The target is an adhesin domain-containing protein from Gammaproteobacteria.

Target sequence: MKISHSLTFPASLLIAASLFSTAAVAASSKTISRVIDASSLESVEFEISVGDVEIEVYDGDEIQLEIRIESQRSWLSFRKGDVSDVELEVRGSGSYVFLGIDERRIQQHWRIMLPASLAVQLDLGVGDVRIRDFTNSLEMNVGVGAARVGINDTDYAEIHLSAGVGDASIRGYNTGTDNERSFISAESYYHGSGDLQIDIEVGVGDVSVRNR

Starting minibinder sequence: HSERKEKTVEMTVAGFDVVITFIFQDLVLTIAISIDGGEPKVVDVRLPSEGALDLAIEPTIEPVIKVMKEEARRRQ

Predicted starting complex, target first:
């Protein structure tokens, strides 16, 4: 078990010098591809510091991930960092799995094929999230950025969206939607006759849910 | 041509150097967030008036500080 998967930033100048001598290994970008058996899972958690996330929900039993990682140029002005050692963290516990990358100086572009049977918790520090054809429970927090969720013809007990600065909207239900604005902030609520819940909080940015 | 307003906040949070640039023009607030000198992540938000820029600063800073503190704690 590798407890300290995080890169050691104080030594990055020395690492950059040694990686220069092994140019075939050093990379300013890479792609991680993973397939995770979800046949015994009920929920998944994603934790992403900076990046964009696209989730397509489908009727299958595997989580399929493609993550493109790009280093950011250090303001200390040498060059983009080496991402060859960045790894996906996978932690399971019973019917739950956690997926994340613990690295602060990269941008991450996640493309996910997600089984419809999974409830989702997603935390994103900075960036955009788009989810399509969703039918399950969702808890999402975005610090700065946008969240857009498309529901596939499914009723819910409650959908709650909040934007500290920005807009919030729920569309595609005939009744039960209540939208509130308070100067720069917004909330949107929906109460229906389903049995699942969606809760999305965005600090700064826009959040929307649309039922088809 | 509406007037362009710009404000920059620089801070260090839990060992991260964070620069947040706010640009307001035509009722659109553009927020650019750079961490440790990296390429900024850009968010656009529509505000109801030009006077709202100053009111958006603390609500932007607060979640960024929270994220950076959580990131630092995970790396111990």
């Amino acid at each position: 078990m590798k407890i300290s998967h995080s890169l050691t930033f104080p030594a990055s100048l020395l690492i950059a010098a040694s990686l220069f001598s092994t140019a075939a290994v050093a990379a300013s970008s890479k792609t991680i591809s993973r397939v995770i058996d979800a046949s015994s899972l009920e929920s998944v958690e994603f934790e992403i510091s900076v990046g964009d996330v696209e989730i397509e929900v489908y009727d299958g039993d595997e989580i399929q991930l493609e993550i493109r990682i790009e280093s950011q140029r250090s303001w200390l002005s040498f060059r983009k960092g080496d991402v060859s050692d960045v790894e996906l963290e996978v932690r399971g516990s019973g019917s739950y799995v956690f997926l994340g990358i613990d690295e602060r100086r990269i941008q991450q572009h996640w493309r996910i094929m997600l089984p419809a049977s999974l409830a989702v918790q997603l935390d994103l520090g900075v960036g955009d999230v788009r989810i399509r054809d969703f039918t399950n429970s969702l808890e999402m927090n975005v610090g700065v950025g946008a969240a857009r969720v498309g529901i596939n013809d499914t009723d819910y007990a409650e959908i709650h969206l909040s934007a500290g600065v920005g807009d919030a909207s729920i569309r595609g239900y005939n009744t039960g939607t209540d939208n509130e604005r308070s100067f720069i902030s917004a909330e949107s609520y929906y109460h229906g006759s389903g049995d699942l819940q969606i809760d999305i909080e965005v600090g700064v940015g826009d959040v929307s849910v649309r039922n088809r | 041509h509406s007037e362009r307003k710009e404000k920059t906040v620089e801070m260090t949070v839990a060992g991260f150097d964070v620069v947040i640039t706010f640009i307001f023009q035509d009722l659109v607030l553009t927020i650019a967030i750079s961490i440790d000198g990296g390429e900024p992540k850009v968010v656009d938000v529509r505000l109801p008036s030009e006077g709202a820029l100053d009111l958006a600063i603390e609500p932007t800073i607060e979640p960024v500080i929270k994220v950076m503190k959580e990131e630092a704690r995970r790396r111990q």

All structures and effects on binding described here are computed, and none has been measured.

## Variant 1: L55Q

Swapping L55 for glutamine in the binder's helix lowers predicted affinity relative to the starting design. The leucine rests against F183, in a target loop. The glutamine variant cannot be placed reliably on the target, so its contacts are unknown, but a polar amide is plausibly a poorer partner for an aromatic ring than leucine is. The starting design remains the running best.

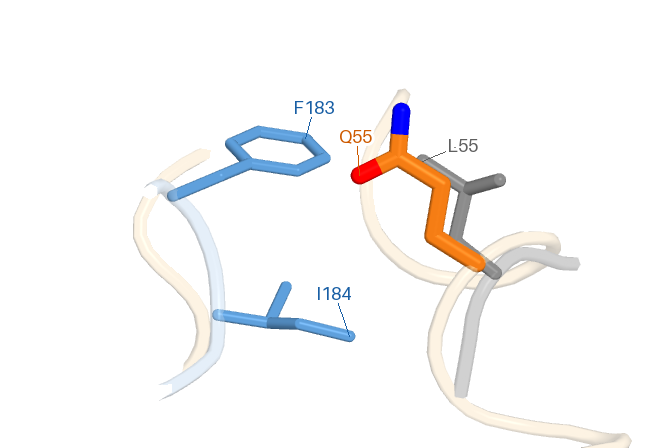
L55Q overlaid on the earlier pose near target F183 and I184, with the old side chain in gray, the new one in orange and target residues in blue. Throughout, dashed lines are the polar contacts of just the one model drawn; the text counts only contacts that most of the models share.

## Variant 2: D17F and R75K

With D17F and R75K together, the design ranks worse. Binder D17, on the second strand, has no consistent partner on the target. R75, in the binder's tail, forms a salt bridge with target D102 and lies along E103 and R104, despite sharing the latter's charge.

Lysine keeps the positive charge but lacks arginine's broad, flat hydrogen-bonding group. That could matter, as could the new phenylalanine, and with no dependable pose the two effects cannot be separated. Neither swap is kept.

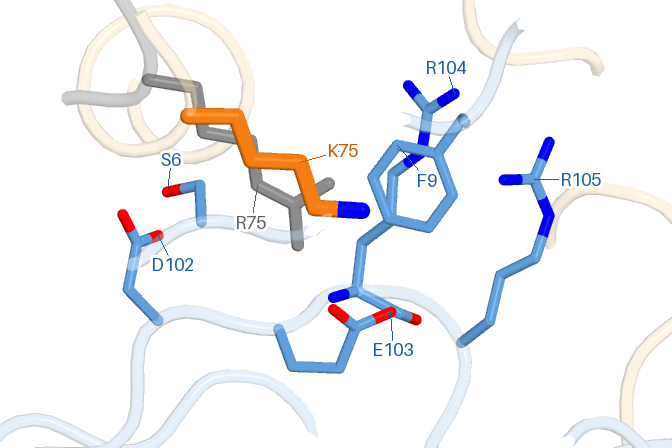
R75K overlaid on the earlier pose, with target residues including D102, E103, R104 and R105.

## Variant 3: K7E and I35A

The modelled interaction gets weaker when K7E is paired with I35A. Binder K7, on the first strand, makes no regular contact with the target, and I35, on the third, only grazes target V50 and Q72. The variant's placement is uncertain, and such slight contacts do not explain the loss. Reversing a charge or shortening a hydrophobic side chain might unsettle the binder's own fold. Both swaps are dropped.

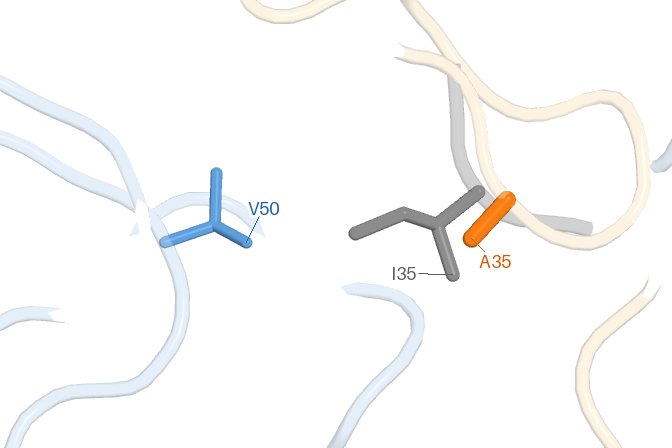
I35A overlaid on the earlier pose beside target V50.

## Variant 4: A52L

A52L, in the binder's helix, gives a much higher predicted affinity. The alanine hardly reaches target F183 and I184, whereas leucine makes a real contact with F183. The longer nonpolar side chain probably covers more of this hydrophobic loop.

The binder also shifts. Its I33 moves from target V126 toward V204, its V43 trades V144 for G205, and its K41 gains a salt bridge with D128, while its D36 lies less closely against R105. The benefit may therefore come from the new seating as well as from the leucine itself. This variant becomes the running best.

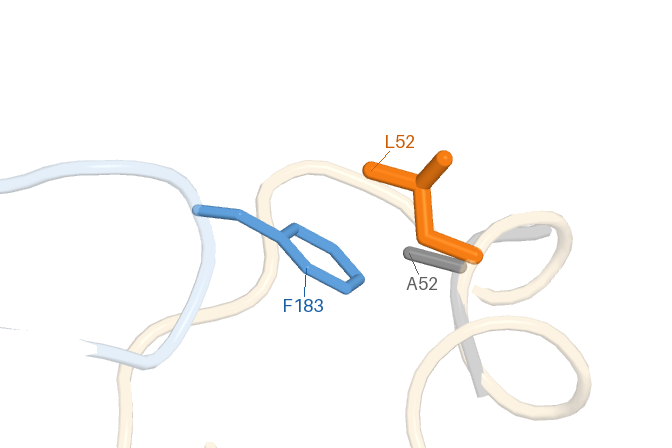
A52L beside target F183, with the old binder overlaid on the new pose.

## Variant 5: K41Y

Made on the running best, K41Y is predicted to bind far worse. K41, on the binder's fourth strand, forms salt bridges with target D52 and D128 and lies across V126, G127 and V144. Tyrosine covers V126, G127, D128 and G145, and hydrogen-bonds to D128 and the backbone of G127.

Locally that looks reasonable, but the salt bridges are gone and the pose moves. Binder I33 and P63 both leave target V204, and V43 slides from G205 to G145. New contacts from binder L52 to I184 and from P59 to V165 apparently do not compensate. The running best keeps K41.

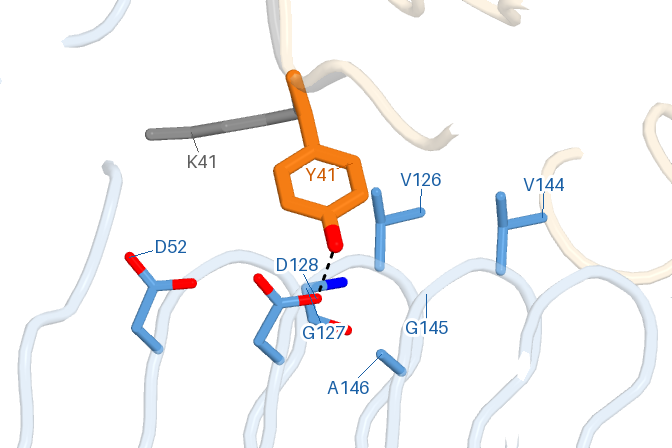
K41Y among target residues including D52, V126, G127, D128 and G145, with the old binder overlaid on the new pose.

## Variant 6: D36N and V43L

Combining D36N with V43L leaves predicted affinity about unchanged. In a binder loop, D36 forms a salt bridge with target R105, while the neutral asparagine only brushes Q72, R73 and R105. On the fourth strand, leucine keeps valine's contact with target G205 and extends to V165 and V204.

Elsewhere, binder V45 loses target V165 and G166, and E71 loses its hydrogen bond to S49, while D17, R74 and R75 pick up contacts. Added hydrophobic contact may be offsetting a lost charge pair, though neither swap is tested alone here. The running best stays as it is.

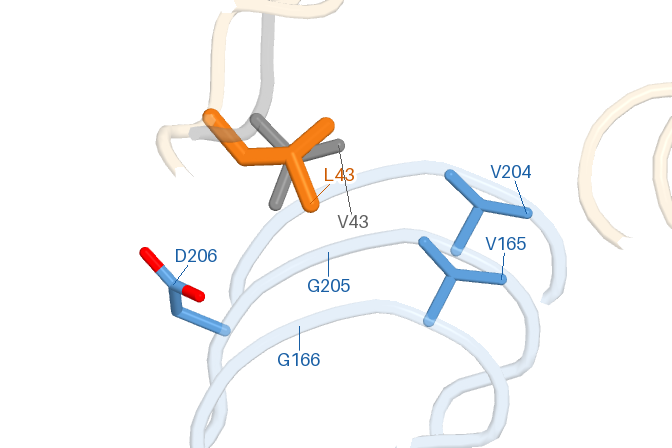
V43L with target V165, G166, V204, G205 and D206.

## Variant 7: P59Y

The design ranks far worse with P59Y. This proline in the binder's helix sits just at the edge of target V165 and I184. The tyrosine variant yields no trustworthy pose, so the cause is unclear. A large ring may not fit there, or the helix may need proline to hold its local shape. P59 is retained.

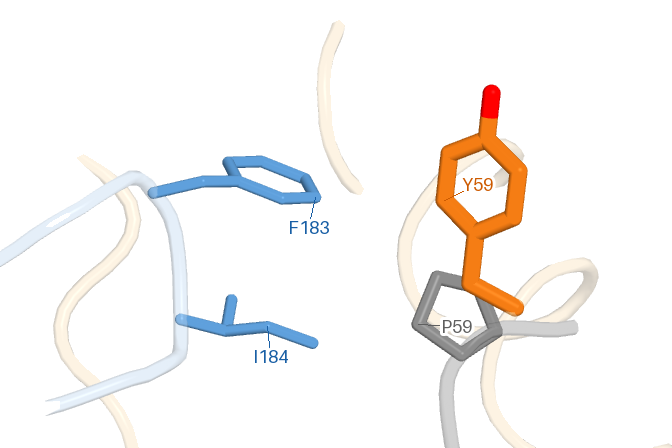
P59Y overlaid on the earlier pose near target F183 and I184.

## Variant 8: D36T and E71T

Predicted affinity is much lower with D36T and E71T. Binder D36 pairs with target R105, and E71, late in the helix, touches and hydrogen-bonds to target S49. Threonine can neither supply the charge of the first nor match the reach of the second, and its branched side chain is less suited to a helix.

No reliable pose emerges. Variant 6 gave up the D36 charge without an overall cost, which casts some suspicion on E71T, but a different partner swap accompanied it there. Neither threonine is carried forward.

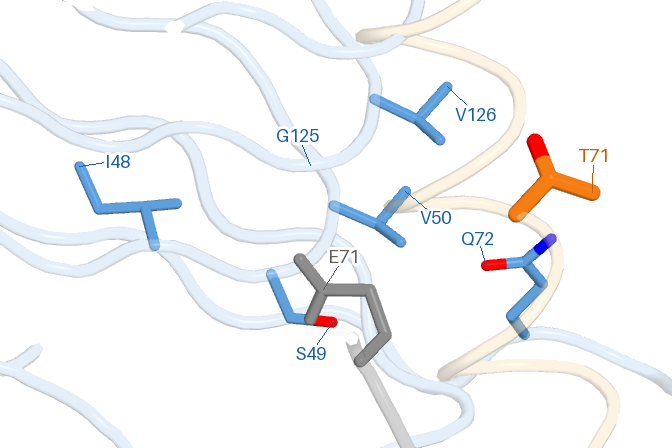
E71T overlaid on the earlier pose, with target residues including S49, V50, G125 and V126.

## Variant 9: A32E and M68L

A32E and M68L together make the modelled interaction much weaker. Position 32, on the binder's third strand, has no lasting target contact as either alanine or glutamate. In the helix, M68 just skims target V126, and leucine loses even that.

The effect seems indirect. The binder shifts, its I33 and P63 leave target V204, and its V43 leaves G205, although P59 gains V165 and P63 gains G143. The same losses appeared in variant 5, suggesting that contact with the target's V204 loop matters. Both swaps are discarded.

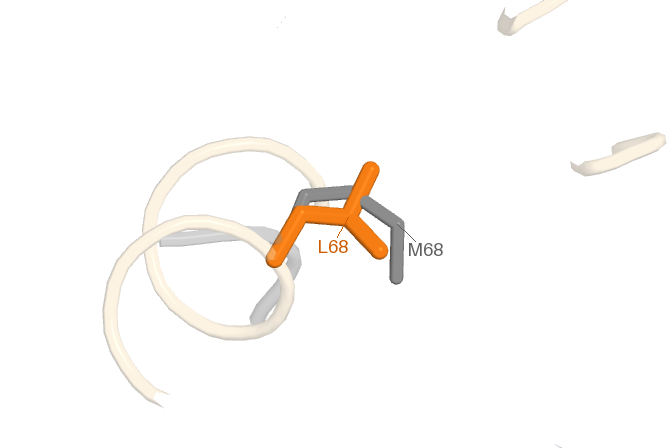
M68L with the old binder overlaid on the new pose and no target residue near enough to be drawn.

## Variant 10: F16E and K41L

The variant carrying F16E and K41L is predicted to bind worse. F16, on the binder's second strand, leans against target R104. Glutamate replaces that contact with a salt bridge to R104 and also touches R105. At binder position 41, leucine keeps only target V126, giving up G127, V144 and the salt bridges with D52 and D128.

As the pose shifts, binder D36 and G15 lose their polar links to R105 and I33 leaves V204, while V43 and V45 find new contacts. Leucine's inability to engage the target's aspartates is a plausible cost, but F16E may contribute too. The running best is unchanged.

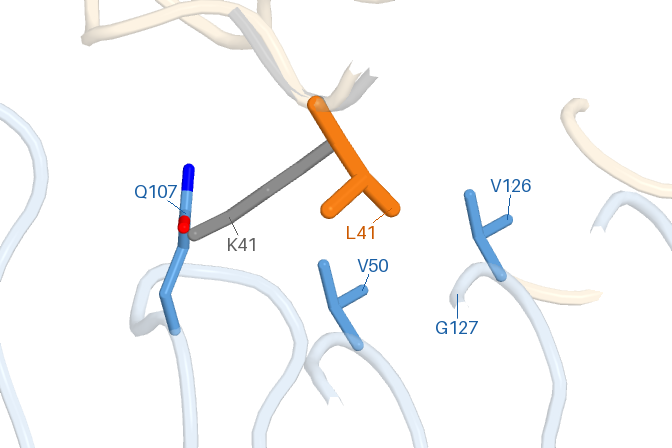
K41L near target V50, Q107, V126 and G127, with the old binder overlaid on the new pose.

## Variant 11: K41N

K41N on its own lowers predicted affinity sharply. The binder's lysine stretches across target V126, G127 and V144 and pairs with D52 and D128. Asparagine is short and neutral, so it probably supplies neither the surface coverage nor the charge pairing, though the variant's pose is too uncertain to show this. K41 stays.

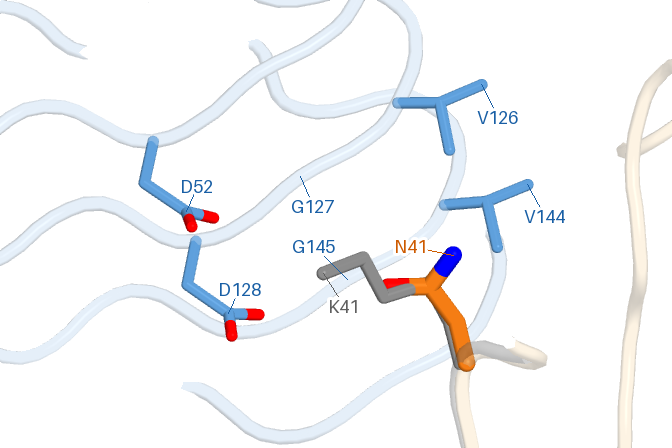
K41N overlaid on the earlier pose, with target residues including D52, V126, G127, D128 and V144.

## Variant 12: A14D and V43R

With A14D and V43R, the design ranks far worse. A14, in a binder loop, lightly touches target R104, and V43 sits against target G205. Aspartate near an arginine might seem favorable, as might arginine near target D128 and D206, but the prediction does not settle on a pose. Forcing a long, charged side chain into the valine and glycine surface around position 43 could be costly, although the two swaps cannot be judged separately. Neither is adopted.

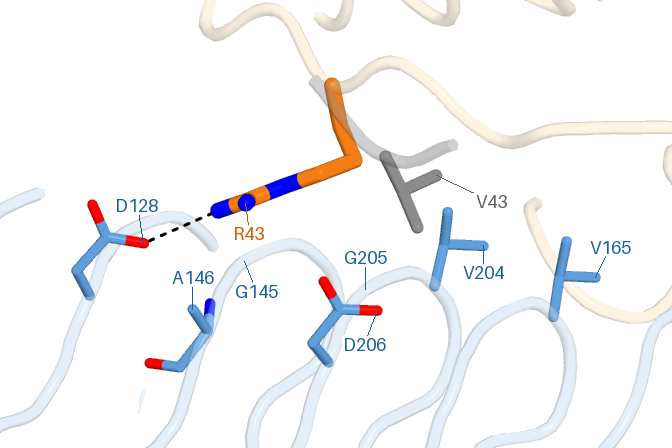
V43R with target residues including D128, G145, V204, G205 and D206.

## Variant 13: K41Y and V43L

Putting K41Y and V43L together makes the modelled interaction much stronger. Binder Y41 gives up lysine's salt bridges but lies over target V126, G127, V144 and G145 and hydrogen-bonds to D128. Glycines leave the backbone exposed, offering a flat surface for the ring. Where binder V43 touched G205, L43 reaches both V144 and V204.

The pose shifts again. Binder V45 takes over G205, R46 gains a backbone hydrogen bond with target R181, and F16 moves from R104 to R105. Binder I33 leaves V204, and G15 loses its hydrogen bond to R105.

This design differs from variant 5 only by V43L, so leucine turns the tyrosine design from a large predicted loss into a large predicted gain. It may do so by holding on to V204 when I33 lets go. V43L brought no net gain alongside K41 and D36N, so the two neighboring swaps appear to depend on each other. Both join A52L in the new running best.

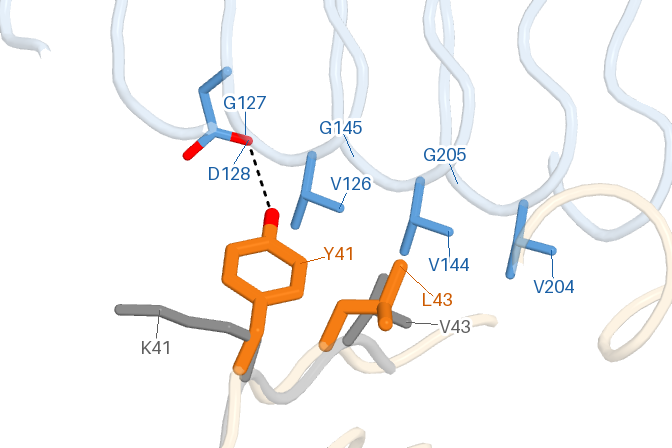
K41Y and V43L against target V126, G127, D128, V144, G145, V204 and G205, with the old binder overlaid on the new pose.

## Variant 14: L43Q

L43Q is predicted to bind far worse than the new running best. The binder's leucine spans target V144 and V204, whereas glutamine contacts G145 and G205 instead. The side chains are similar in size, which points to leucine's nonpolar character as the useful feature.

The binder moves as well, gaining contacts around target R104 and R105, but its P48 leaves F183 and its A56 and P59 leave I184. L43 is kept.

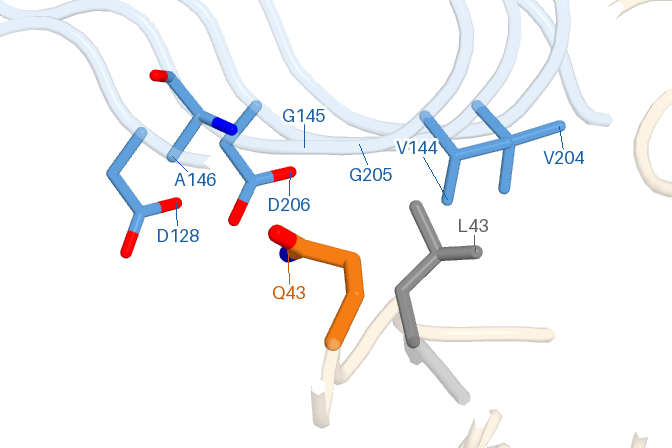
L43Q with target residues including V144, G145, V204 and G205.

## Variant 15: E71R

Reversing the charge with E71R gives a much lower predicted affinity. In the running best, binder E71 lies against target R104 and hydrogen-bonds to the backbone of R105. Arginine loses both and touches S49 instead, plausibly because a positive side chain is unwelcome beside two target arginines.

Binder Y41 also loses V144, and V45 loses G166 and G205. Extra contacts from binder L52 and L55 to F183 and from L43 to G145 do not seem to make up for this. The swap is not kept.

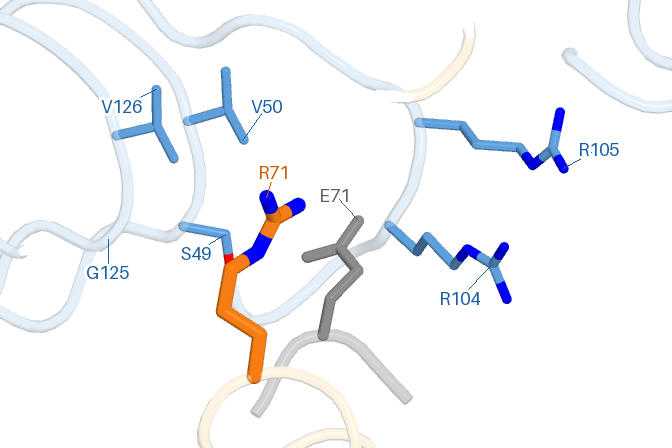
E71R with target residues including S49, R104 and R105.

## The overall best design

Variant 13 is the overall best, carrying A52L, K41Y and V43L. It ranks far better than the starting design, and its interface is predicted with confidence.

Final sequence: HSERKEKTVEMTVAGFDVVITFIFQDLVLTIAISIDGGEPYVLDVRLPSEGLLDLAIEPTIEPVIKVMKEEARRRQ

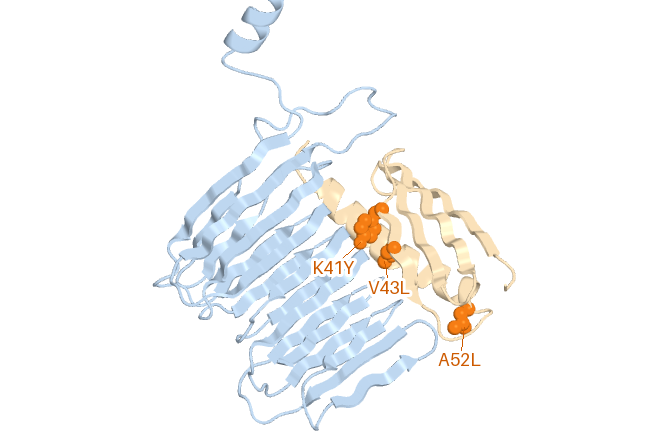
The whole final complex, with the target in pale blue, the binder in pale orange and side chains that differ from the start as orange spheres.

## What this target wants from a binder

The predictions favor a binder strand that covers the target's valine and glycine surface. Binder Y41 lies over V126, G127, V144 and G145 with a hydrogen bond to D128, and L43 spans V144 and V204, supported by I33 and V45. Tyrosine at 41 is favored only with leucine at 43. With valine there, lysine ranks best among the residues tried. Asparagine at 41 and glutamine at 43 are both disfavored.

The target's F183 and I184 loop appears to want nonpolar partners, supplied in the final design by binder L47, P48, L52, A56 and P59. Leucine is favored over alanine at 52 and over glutamine at 55. Bulk alone is no guide, since tyrosine at 59 ranks far worse than proline.

Around target R104 and R105, the models favor keeping glutamate at binder position 71 and avoiding arginine there. Binder D36 pairs with R105, though its charge is not shown to be essential. Binder R73 and R74 pair with target E47, and the tail makes backbone hydrogen bonds with D102 and R104.

Finally, the predictions argue for judging neighboring swaps together and checking the whole pose, since even swaps with little direct target contact can move the binder and weaken the modelled interaction.